The antibody Fv covered a helical surface of a pectinesterase inhibitor domain-containing protein from flowering plants (Mesangiospermae). Much of this surface was lined with aspartates and glutamates, beside a stretch of nonpolar side chains. All structures and effects on binding described here came from computation, not experiment.

Target: MSANASLEELGVIAVELALSNATYINWYISNKLLQEKGFDPYAKACLKDCHELYSDAIPELKDVLDDFKDKDYYKANIELSAAMEASTTCEDGYKERKGEVSPLAKEDNNFFQLCAIALAFTNMLH

Starting design: VH: QVQLVQSGAEVKKPGSSVKVSCKASGGTISNKRIGWVRQAPGQGLEWVGSVLPAIDLVNYARKFQGRVTITADKSSNIAYMELTSLRFEDTAVYYCARLRVGRPKSNRQIIYITLDVWGQGTTVTVSS VL: QSALTQPPSASGSPGQSVTISCTGTYNDGEYIDTISWYQQHAGKVPKLMIFEANKRPSGVPDRFSGSKSGNTASLTVSGLQAEDEADYYCSSRDSHQPLAVFGGGTKLTVL

Folding the sequences together gives this model.
Amino acid sequence: MSANASLEELGVIAVELALSNATYINWYISNKLLQEKGFDPYAKACLKDCHELYSDAIPELKDVLDDFKDKDYYKANIELSAAMEASTTCEDGYKERKGEVSPLAKEDNNFFQLCAIALAFTNMLH
Amino acid sequence: QVQLVQSGAEVKKPGSSVKVSCKASGGTISNKRIGWVRQAPGQGLEWVGSVLPAIDLVNYARKFQGRVTITADKSSNIAYMELTSLRFEDTAVYYCARLRVGRPKSNRQIIYITLDVWGQGTTVTVSS
Amino acid sequence: QSALTQPPSASGSPGQSVTISCTGTYNDGEYIDTISWYQQHAGKVPKLMIFEANKRPSGVPDRFSGSKSGNTASLTVSGLQAEDEADYYCSSRDSHQPLAVFGGGTKLTVL
């Protein structure tokens, strides 16, 4: 039983949690937030942008899982670093206009944190 | 919009240490990646290292390993860079910046980085 | 590791176009994926001008354009103005980690 096998398994679990979280957020935007009235046109455009960002993150995180299976932790690291930016870019859209309050602040933060945990495993497995 | 404000200029003696601060406003550092870049007088930009404050994950350029410590205090929203055993050649302006990692929509196989928000810089002078 | 090579200087007269090159590969001989460009006026903080080889952040004039072919990226400044006089740095990521690699910089002089 090697330490790398144990770390790899934990790393895979961390990526799977991030993937599940992105899938939930994507559903939450489309089924809850975009269905609500009361968002101004700018805020609704931001929601659509965030939906696209999380829609893209899902296959990106599946690629990270494949790279873990192939033990390509360098590629997984840079791919995961890019995938986690979905939350950052989503939040930046709201910050670009004064007075806009992100309805996804908690969700974006949670996703970022899950990706950061997964990223730590790629560094340990180098 | 996030902004980064750095601590003031420092004059230090050789062999001493300096700790530069970088305070964020307009957002929390817990969802950011903060990089440090320096520039000696008349010279180009040089990477020092970075921190991902969410999990205190740090990256140091090989040239600075053993002398640099990069940290973040999420509660105060401040990142720090400490450089020890200062030499005359460490005289430089030290910048913090937000580091981003992205993919073009036109080619998602490409991964790029940017430093899109910069602090104003902190001049560190090492002089006897 | 990867090295980014820029000419040390470039110049042009007002209204002309100037192109600054940036050439580099990763350690293993692969071409660097893409390039960012930073402008730095004397005594000022660097400013991101181009990312994804050819994209401009909001607020950057469209007379700044970028391209990349193979291992060479180019920054073109058209309709050259006096305020374009500055140092210009190209930058890329490392092959394995999200950290910056900078070119040596090009001093652009407006004649």
């Amino acid at each position: 039983m090697s330490a790398n096998a144990s770390l790899e398994e934990l790393g895979v679990i961390a990526v799977e949690l991030a993937l599940s979280n992105a899938t939930y957020i994507n559903w939450y935007i489309s089924n809850k937030l975009l269905q609500e009235k009361g968002f101004d046109p700018y805020a609704k455009a931001c929601l659509k942008d965030c939906h696209e960002l999380y829609s893209d993150a899902i296959p990106e995180l599946k690629d990270v899982l494949d790279d873990f299976k192939d033990k390509d932790y360098y590629k997984a690291n840079i791919e995961l670093s890019a995938a986690m930016e979905a939350s950052t870019t989503c939040e930046d859209g709201y910050k670009e206009r004064k007075g806009e309050v992100s309805p996804l602040a908690k969700e974006d933060n949670n996703f970022f944190q899950l990706c950061a945990i997964a990223l730590a495993f790629t560094n340990m497995l180098h | 919009q996030v902004q980064l404000v750095q601590s003031g200029a420092e004059v230090k003696k050789p062999g001493s240490s300096v700790k530069v601060s970088c305070k964020a406003s307009g957002g929390t550092i817990s969802n950011k990646r903060i990089g440090w870049v320096r520039q000696a007088p008349g010279q180009g930009l040089e990477w020092v290292g970075s921190v991902l404050p969410a999990i205190d994950l740090v990256n140091y350029a090989r040239k600075f390993q053993g002398r640099v410590t990069i940290t973040a205090d999420k509660s105060s929203n401040i990142a720090y860079m400490e450089l020890t055993s200062l030499r005359f050649e460490d005289t430089a302006v030290y910048y913090c910046a937000r580091l981003r990692v992205g993919r073009p929509k036109s080619n998602r196989q490409i991964i790029y980085i940017t430093l899109d928000v910069w602090g104003q810089g902190t001049t560190v002078t090492v002089s006897s | 590791q990867s090295a980014l090579t820029q000419p040390p200087s470039a110049s042009g007269s007002p209204g002309q176009s100037v192109t600054i090159s940036c050439t580099g590969t990763y350690n293993d001989g692969e071409y660097i994926d893409t390039i960012s460009w930073y402008q730095q006026h004397a005594g000022k903080v660097p400013k991101l001008m181009i990312f994804e080889a050819n994209k401009r952040p909001s607020g950057v004039p469209d007379r700044f354009s970028g391209s990349k072919s193979g291992n060479t990226a180019s920054l073109t400044v058209s309709g050259l103005q006096a305020e374009d006089e500055a140092d210009y740095y190209c930058s890329s990521r490392d092959s394995h980690q999200p950290l910056a690699v900078f070119g040596g910089g090009t001093k652009l002089t407006v004649l």

Antibody residues are marked heavy or light and numbered sequentially along each chain. Each step was compared with the reference, the best design up to that point.

## Step 1: heavy Arg103Glu

Heavy Arg103, in CDR-H3, packed against target Glu60 and formed a salt bridge with it. Given Arg103Glu, the model expected much weaker binding. The glutamate lay against target Glu60 and Ala82, probably replacing attraction to Glu60 with repulsion.

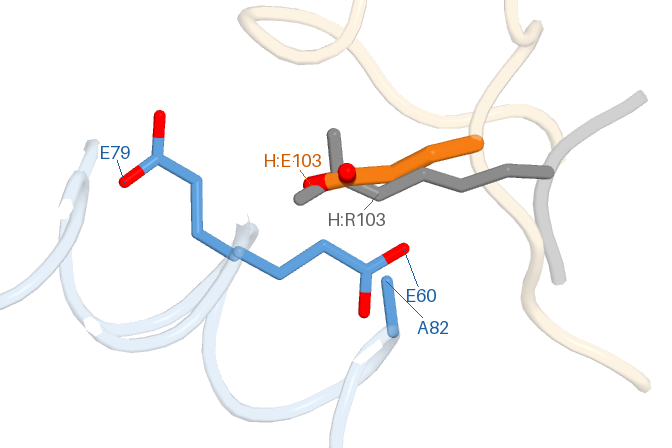
Heavy Arg103Glu with target Glu60, Glu79 and Ala82 (old side chain gray, new orange, target blue). In every panel, a dashed line is a polar contact in that particular model; some don't hold up in repeat predictions, and the text doesn't count them.

## Step 2: heavy Ser30Asp/Leu57Lys/Leu99Ala/Val101Thr

Heavy Ser30 and Leu99 grazed target Phe112 and Glu85, respectively, and heavy Leu57 rested on target Leu119 and Asn123. Heavy Val101 packed against target Ser81 and Ala82, its backbone hydrogen-bonding to Glu85. For this variant, predicted affinity fell sharply. The antibody could not be placed reliably. Polar groups at nonpolar contacts may have contributed, but no change was isolated.

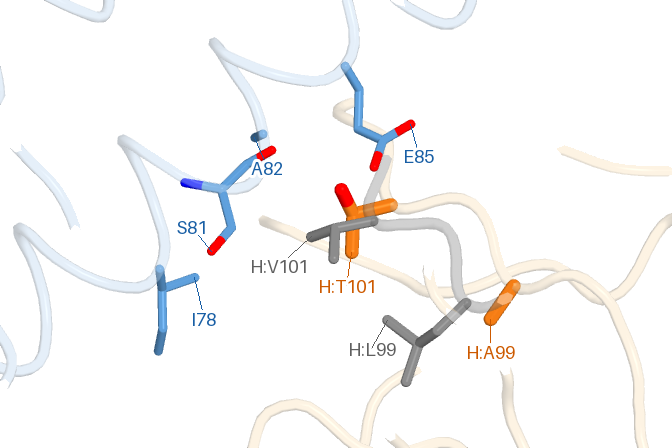
Heavy Val101Thr/Leu99Ala with target Ile78, Ser81, Ala82 and Glu85.

## Step 3: heavy Asn31Pro/Arg98Lys/Arg103Tyr/Lys105Arg

Heavy Asn31 lay against target Phe112, while heavy Arg98, Arg103 and Lys105 paired with target Asp92, Glu60 and Glu52, respectively. The combination counted as a large predicted loss. Its binding geometry was uncertain. Removing the charge at heavy 103 was a plausible cause, as was constraining CDR-H1 with proline.

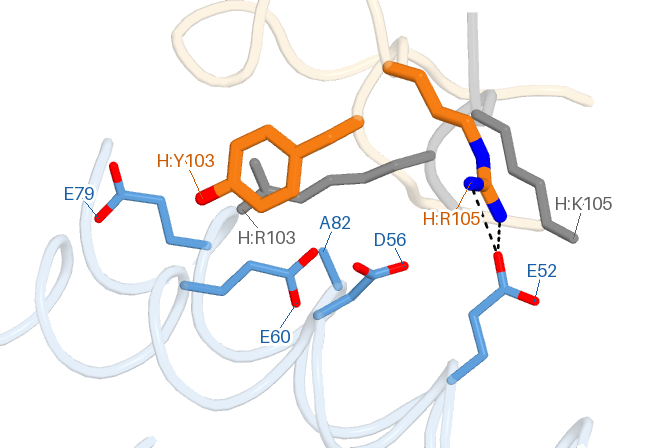
Heavy Arg103Tyr/Lys105Arg with target Glu52, Asp56, Glu60, Glu79 and Ala82.

## Step 4: heavy Arg33Tyr

Heavy Arg33, in CDR-H1, hydrogen-bonded to target Ser81. With Arg33Tyr, the model expected essentially unaltered binding, and the reference stood. Tyrosine kept the hydrogen bond and also packed against the serine, suggesting that this contact did not require a charge.

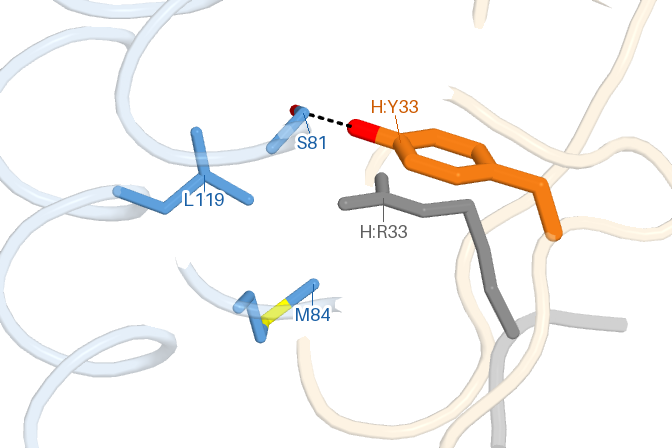
Heavy Arg33Tyr with target Ser81, Met84 and Leu119.

## Step 5: heavy Arg108Gly

Heavy Arg108, in CDR-H3, lay against target Asp56 and formed a salt bridge with Glu60. For the Arg108Gly variant, predicted affinity declined. Glycine made no lasting contact, and heavy Leu57 lost target Leu119, although heavy Lys105 gained a salt bridge with target Asp56. Glycine may have loosened the loop in addition to removing the arginine's contacts.

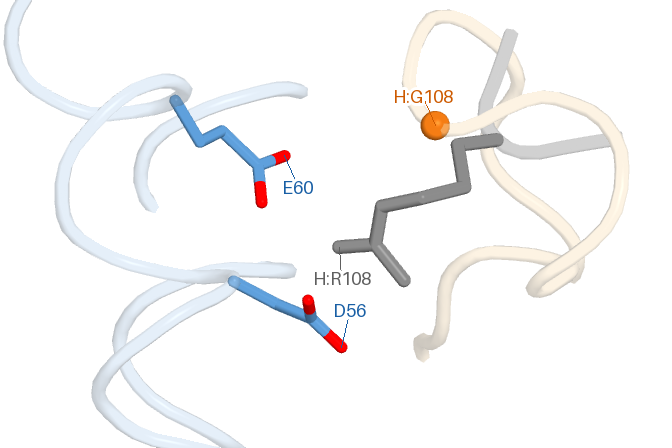
Heavy Arg108Gly with target Asp56 and Glu60.

## Step 6: light Pro98Ile

Light Pro98, in CDR-L3, rested on target Ile78. Pro98Ile registered as a predicted gain and became the reference. Isoleucine reached both target Ile78 and Ser81, and heavy Val101 gained packing against target Glu85. The branched nonpolar side chain probably fitted this part of the helix more closely.

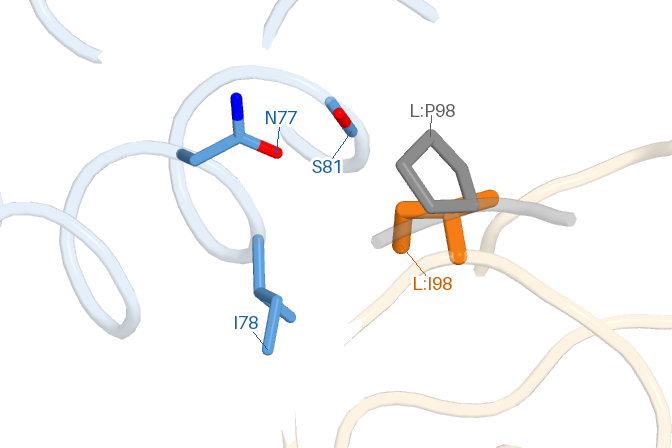
Light Pro98Ile with target Asn77, Ile78 and Ser81.

## Step 7: heavy Arg108Pro

This change again replaced the arginine that contacted target Asp56 and Glu60. Given Arg108Pro, the model expected about the same binding, and the reference was retained. Proline made no lasting contact, heavy Val101 lost its hydrogen bond to target Glu85, and heavy Lys32 came near the like-charged target Lys95. These contacts did not explain the tolerance. Proline may have supported the loop where glycine had not, although the backgrounds differed.

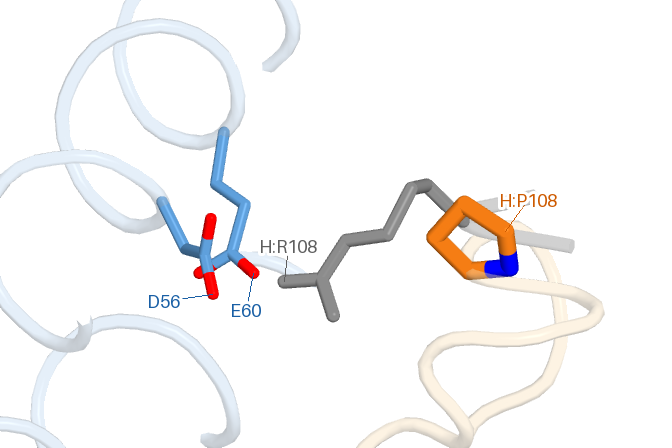
Heavy Arg108Pro with target Asp56 and Glu60.

## Step 8: heavy Asn31Lys/Lys32Leu/Ile111Asp and light Gln97Thr

Heavy Asn31 packed against target Phe112, its backbone hydrogen-bonding to Thr88, and heavy Lys32 brushed the same phenylalanine. Heavy Ile111 covered target Ile78, Glu79 and Ala82, while light Gln97 grazed target Ile78. For this variant, predicted affinity improved, and all four changes entered the reference.

Heavy Lys31 stayed on target Phe112 and hydrogen-bonded to Asn109. Heavy Leu32 had no persistent contact, and light Thr97 remained peripheral. Heavy Asp111 still touched target Ile78 but sat near the like-charged Glu60. Heavy Arg108 lost its bridge to target Glu60, whereas heavy Arg103 added bridges to target Asp63 and Glu79. This wider network may have outweighed the repulsion, but no single change could be credited.

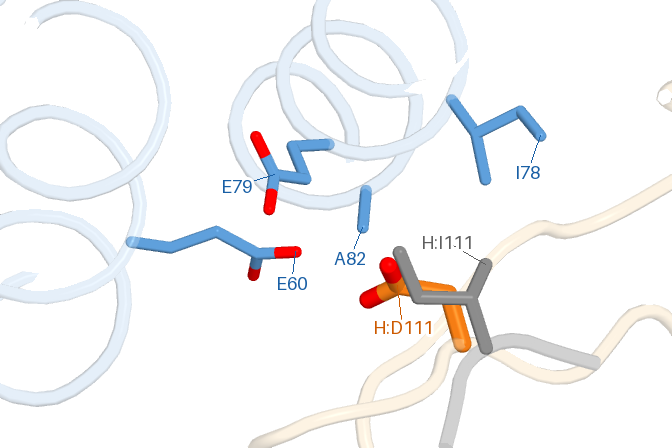
Heavy Ile111Asp with target Glu60, Ile78, Glu79 and Ala82.

## Step 9: heavy Lys31Pro/Arg100Val/Val101Ala/Lys105Tyr

Heavy Lys31 contacted target Asn109 and Phe112, and heavy Val101 contacted target Ser81, Ala82 and Glu85. Heavy Arg100 bridged target Glu85 and Asp92 and hydrogen-bonded to Thr89, while heavy Lys105 bridged target Glu52 and Asp56. The set amounted to a large predicted loss. No dependable binding arrangement emerged. Stripping positive charge from this acidic interface was a likely factor, though the changes were not separated.

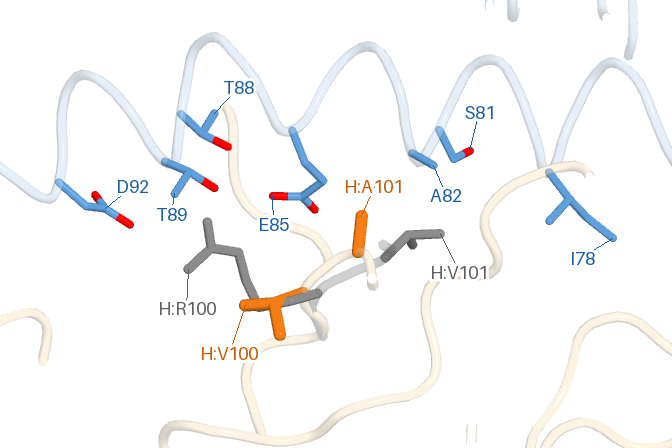
Heavy Val101Ala/Arg100Val, laid onto the earlier design's pose, with target Ser81, Ala82, Glu85, Thr89 and Asp92.

## Step 10: light Gly29Asp

Light Gly29, in CDR-L1, had no sustained contact with the target. Given Gly29Asp, the model expected little difference in binding, and the change was not kept. Aspartate made no lasting contact either, and was presumably too distant for its charge to matter.

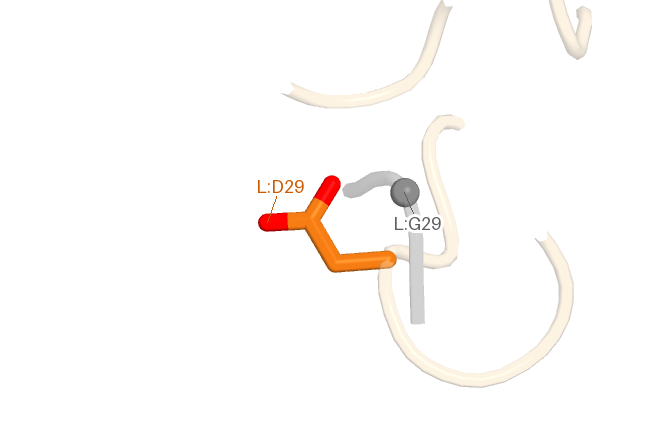
Light Gly29Asp, with no target residue close enough to draw.

## Step 11: heavy Leu57Asn/Leu99Phe/Arg103Gln and light Arg93Ile

Heavy Leu57 packed against target Asn123, and heavy Leu99 grazed target Glu85. Heavy Arg103 bridged target Glu60, Asp63 and Glu79, and light Arg93 rested on target Ile78. For this variant, predicted affinity dropped steeply. All the new side chains met the target only marginally. Heavy Val101 also lost its hold on target Ala82 and Glu85, and heavy Arg108 its bridge to target Asp56. The neutral glutamine could not form salt bridges, a plausible but unisolated cause.

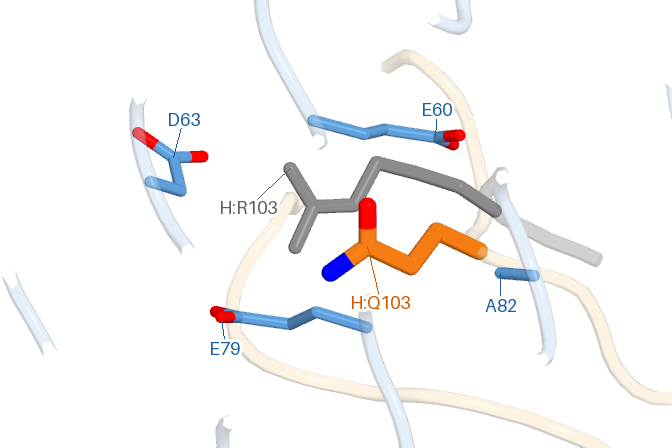
Heavy Arg103Gln with target Glu60, Asp63, Glu79 and Ala82.

## Step 12: heavy Leu99Tyr

Heavy Leu99, in CDR-H3, made only glancing contact with target Glu85. Leu99Tyr proved a large predicted loss. Tyrosine was equally peripheral, but heavy Arg108 shifted from target Asp56 to Pro59 and Asp63, and heavy Arg33 gained a bridge to target Glu85. The contacts offered no clear explanation. Since the variants carrying alanine or phenylalanine here also fared poorly, leucine may have helped shape the loop.

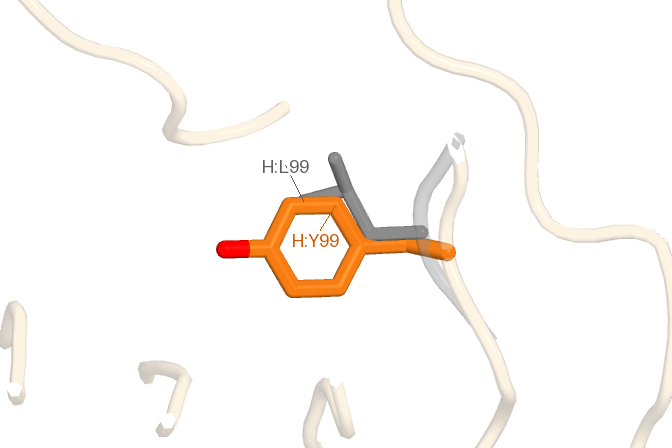
Heavy Leu99Tyr, with no target residue close enough to draw.

## Step 13: heavy Arg108Pro and light Tyr31Lys/Asn54Ser/Arg93Lys

Heavy Arg108 paired with target Asp56, and light Arg93 packed against target Ile78. Light Tyr31 and Asn54 had no stable contacts. Given these changes, the model expected diminished binding. Light Lys93 only skimmed target Ile78, and the other new residues made no lasting contact. Because the proline had been tolerated in an earlier background, the reduced packing was a possible cause, but an unproven one.

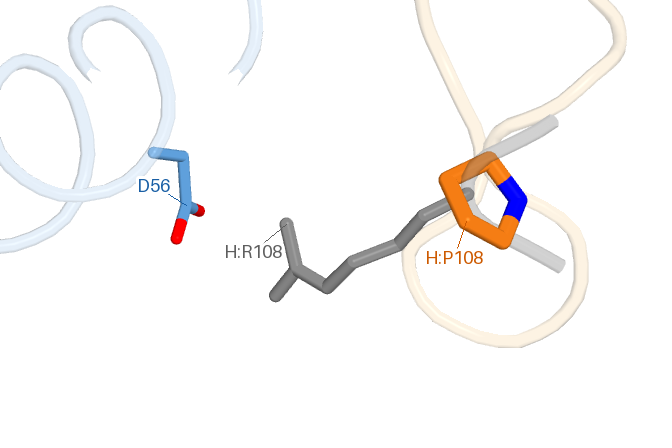
Heavy Arg108Pro with target Asp56.

## Step 14: heavy Gly102Phe

Heavy Gly102, in CDR-H3, lightly touched target Ala82. For the Gly102Phe variant, predicted affinity held roughly steady, and the change was not adopted. The ring packed against target Glu85, a charged partner that probably offered little hydrophobic benefit.

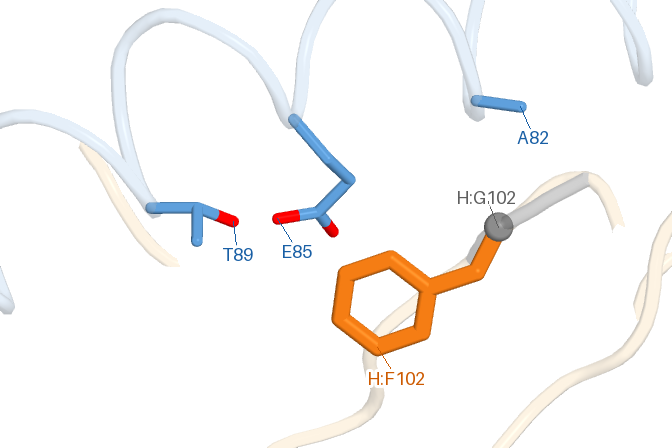
Heavy Gly102Phe with target Ala82, Glu85 and Thr89.

## Final design and target preferences

The best design came from step 8, combining heavy Asn31Lys/Lys32Leu/Ile111Asp with light Gln97Thr/Pro98Ile. It was predicted to bind better than the starting design, and its interface was modelled with confidence.

Final design: VH: QVQLVQSGAEVKKPGSSVKVSCKASGGTISKLRIGWVRQAPGQGLEWVGSVLPAIDLVNYARKFQGRVTITADKSSNIAYMELTSLRFEDTAVYYCARLRVGRPKSNRQIDYITLDVWGQGTTVTVSS VL: QSALTQPPSASGSPGQSVTISCTGTYNDGEYIDTISWYQQHAGKVPKLMIFEANKRPSGVPDRFSGSKSGNTASLTVSGLQAEDEADYYCSSRDSHTILAVFGGGTKLTVL

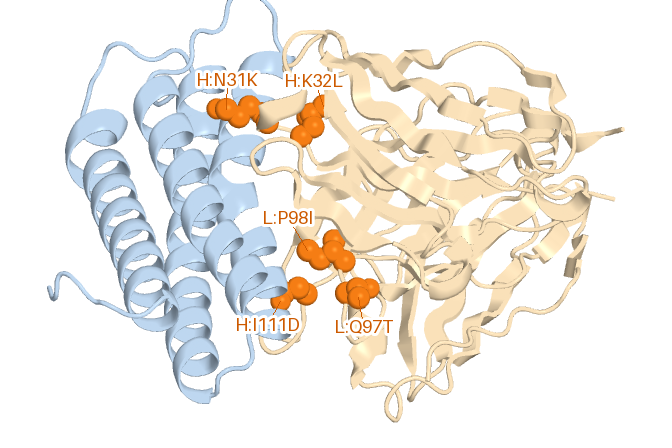
The final complex, with the target pale blue, the antibody pale orange and side chains that differ from the start as orange spheres.

The predictions favored a positively charged CDR-H3 across the acidic helices. The evidence was clearest for heavy Arg103, facing target Glu60, Asp63 and Glu79. Heavy Arg98, Arg100 and Lys105 paired with target Asp92, Glu85, Glu52 and Asp56, but were never changed alone.

Nonpolar contact came from heavy Val101 on target Ser81 and Ala82, and from heavy Leu52, Ala54 and Ile55 along target Met84, Phe112, Ala116, Leu119 and Ala120. Against target Ile78, isoleucine at light 98 was the only change to improve predicted binding by itself. Heavy 33 accepted either arginine or tyrosine as a hydrogen-bonding partner for target Ser81.

The predictions argued against reversing the charge at heavy 103, placing glycine at heavy 108, or replacing heavy Leu99 with tyrosine. Combinations that removed CDR-H3 salt bridges, altered heavy Val101 or put proline at heavy 31 were also disfavored.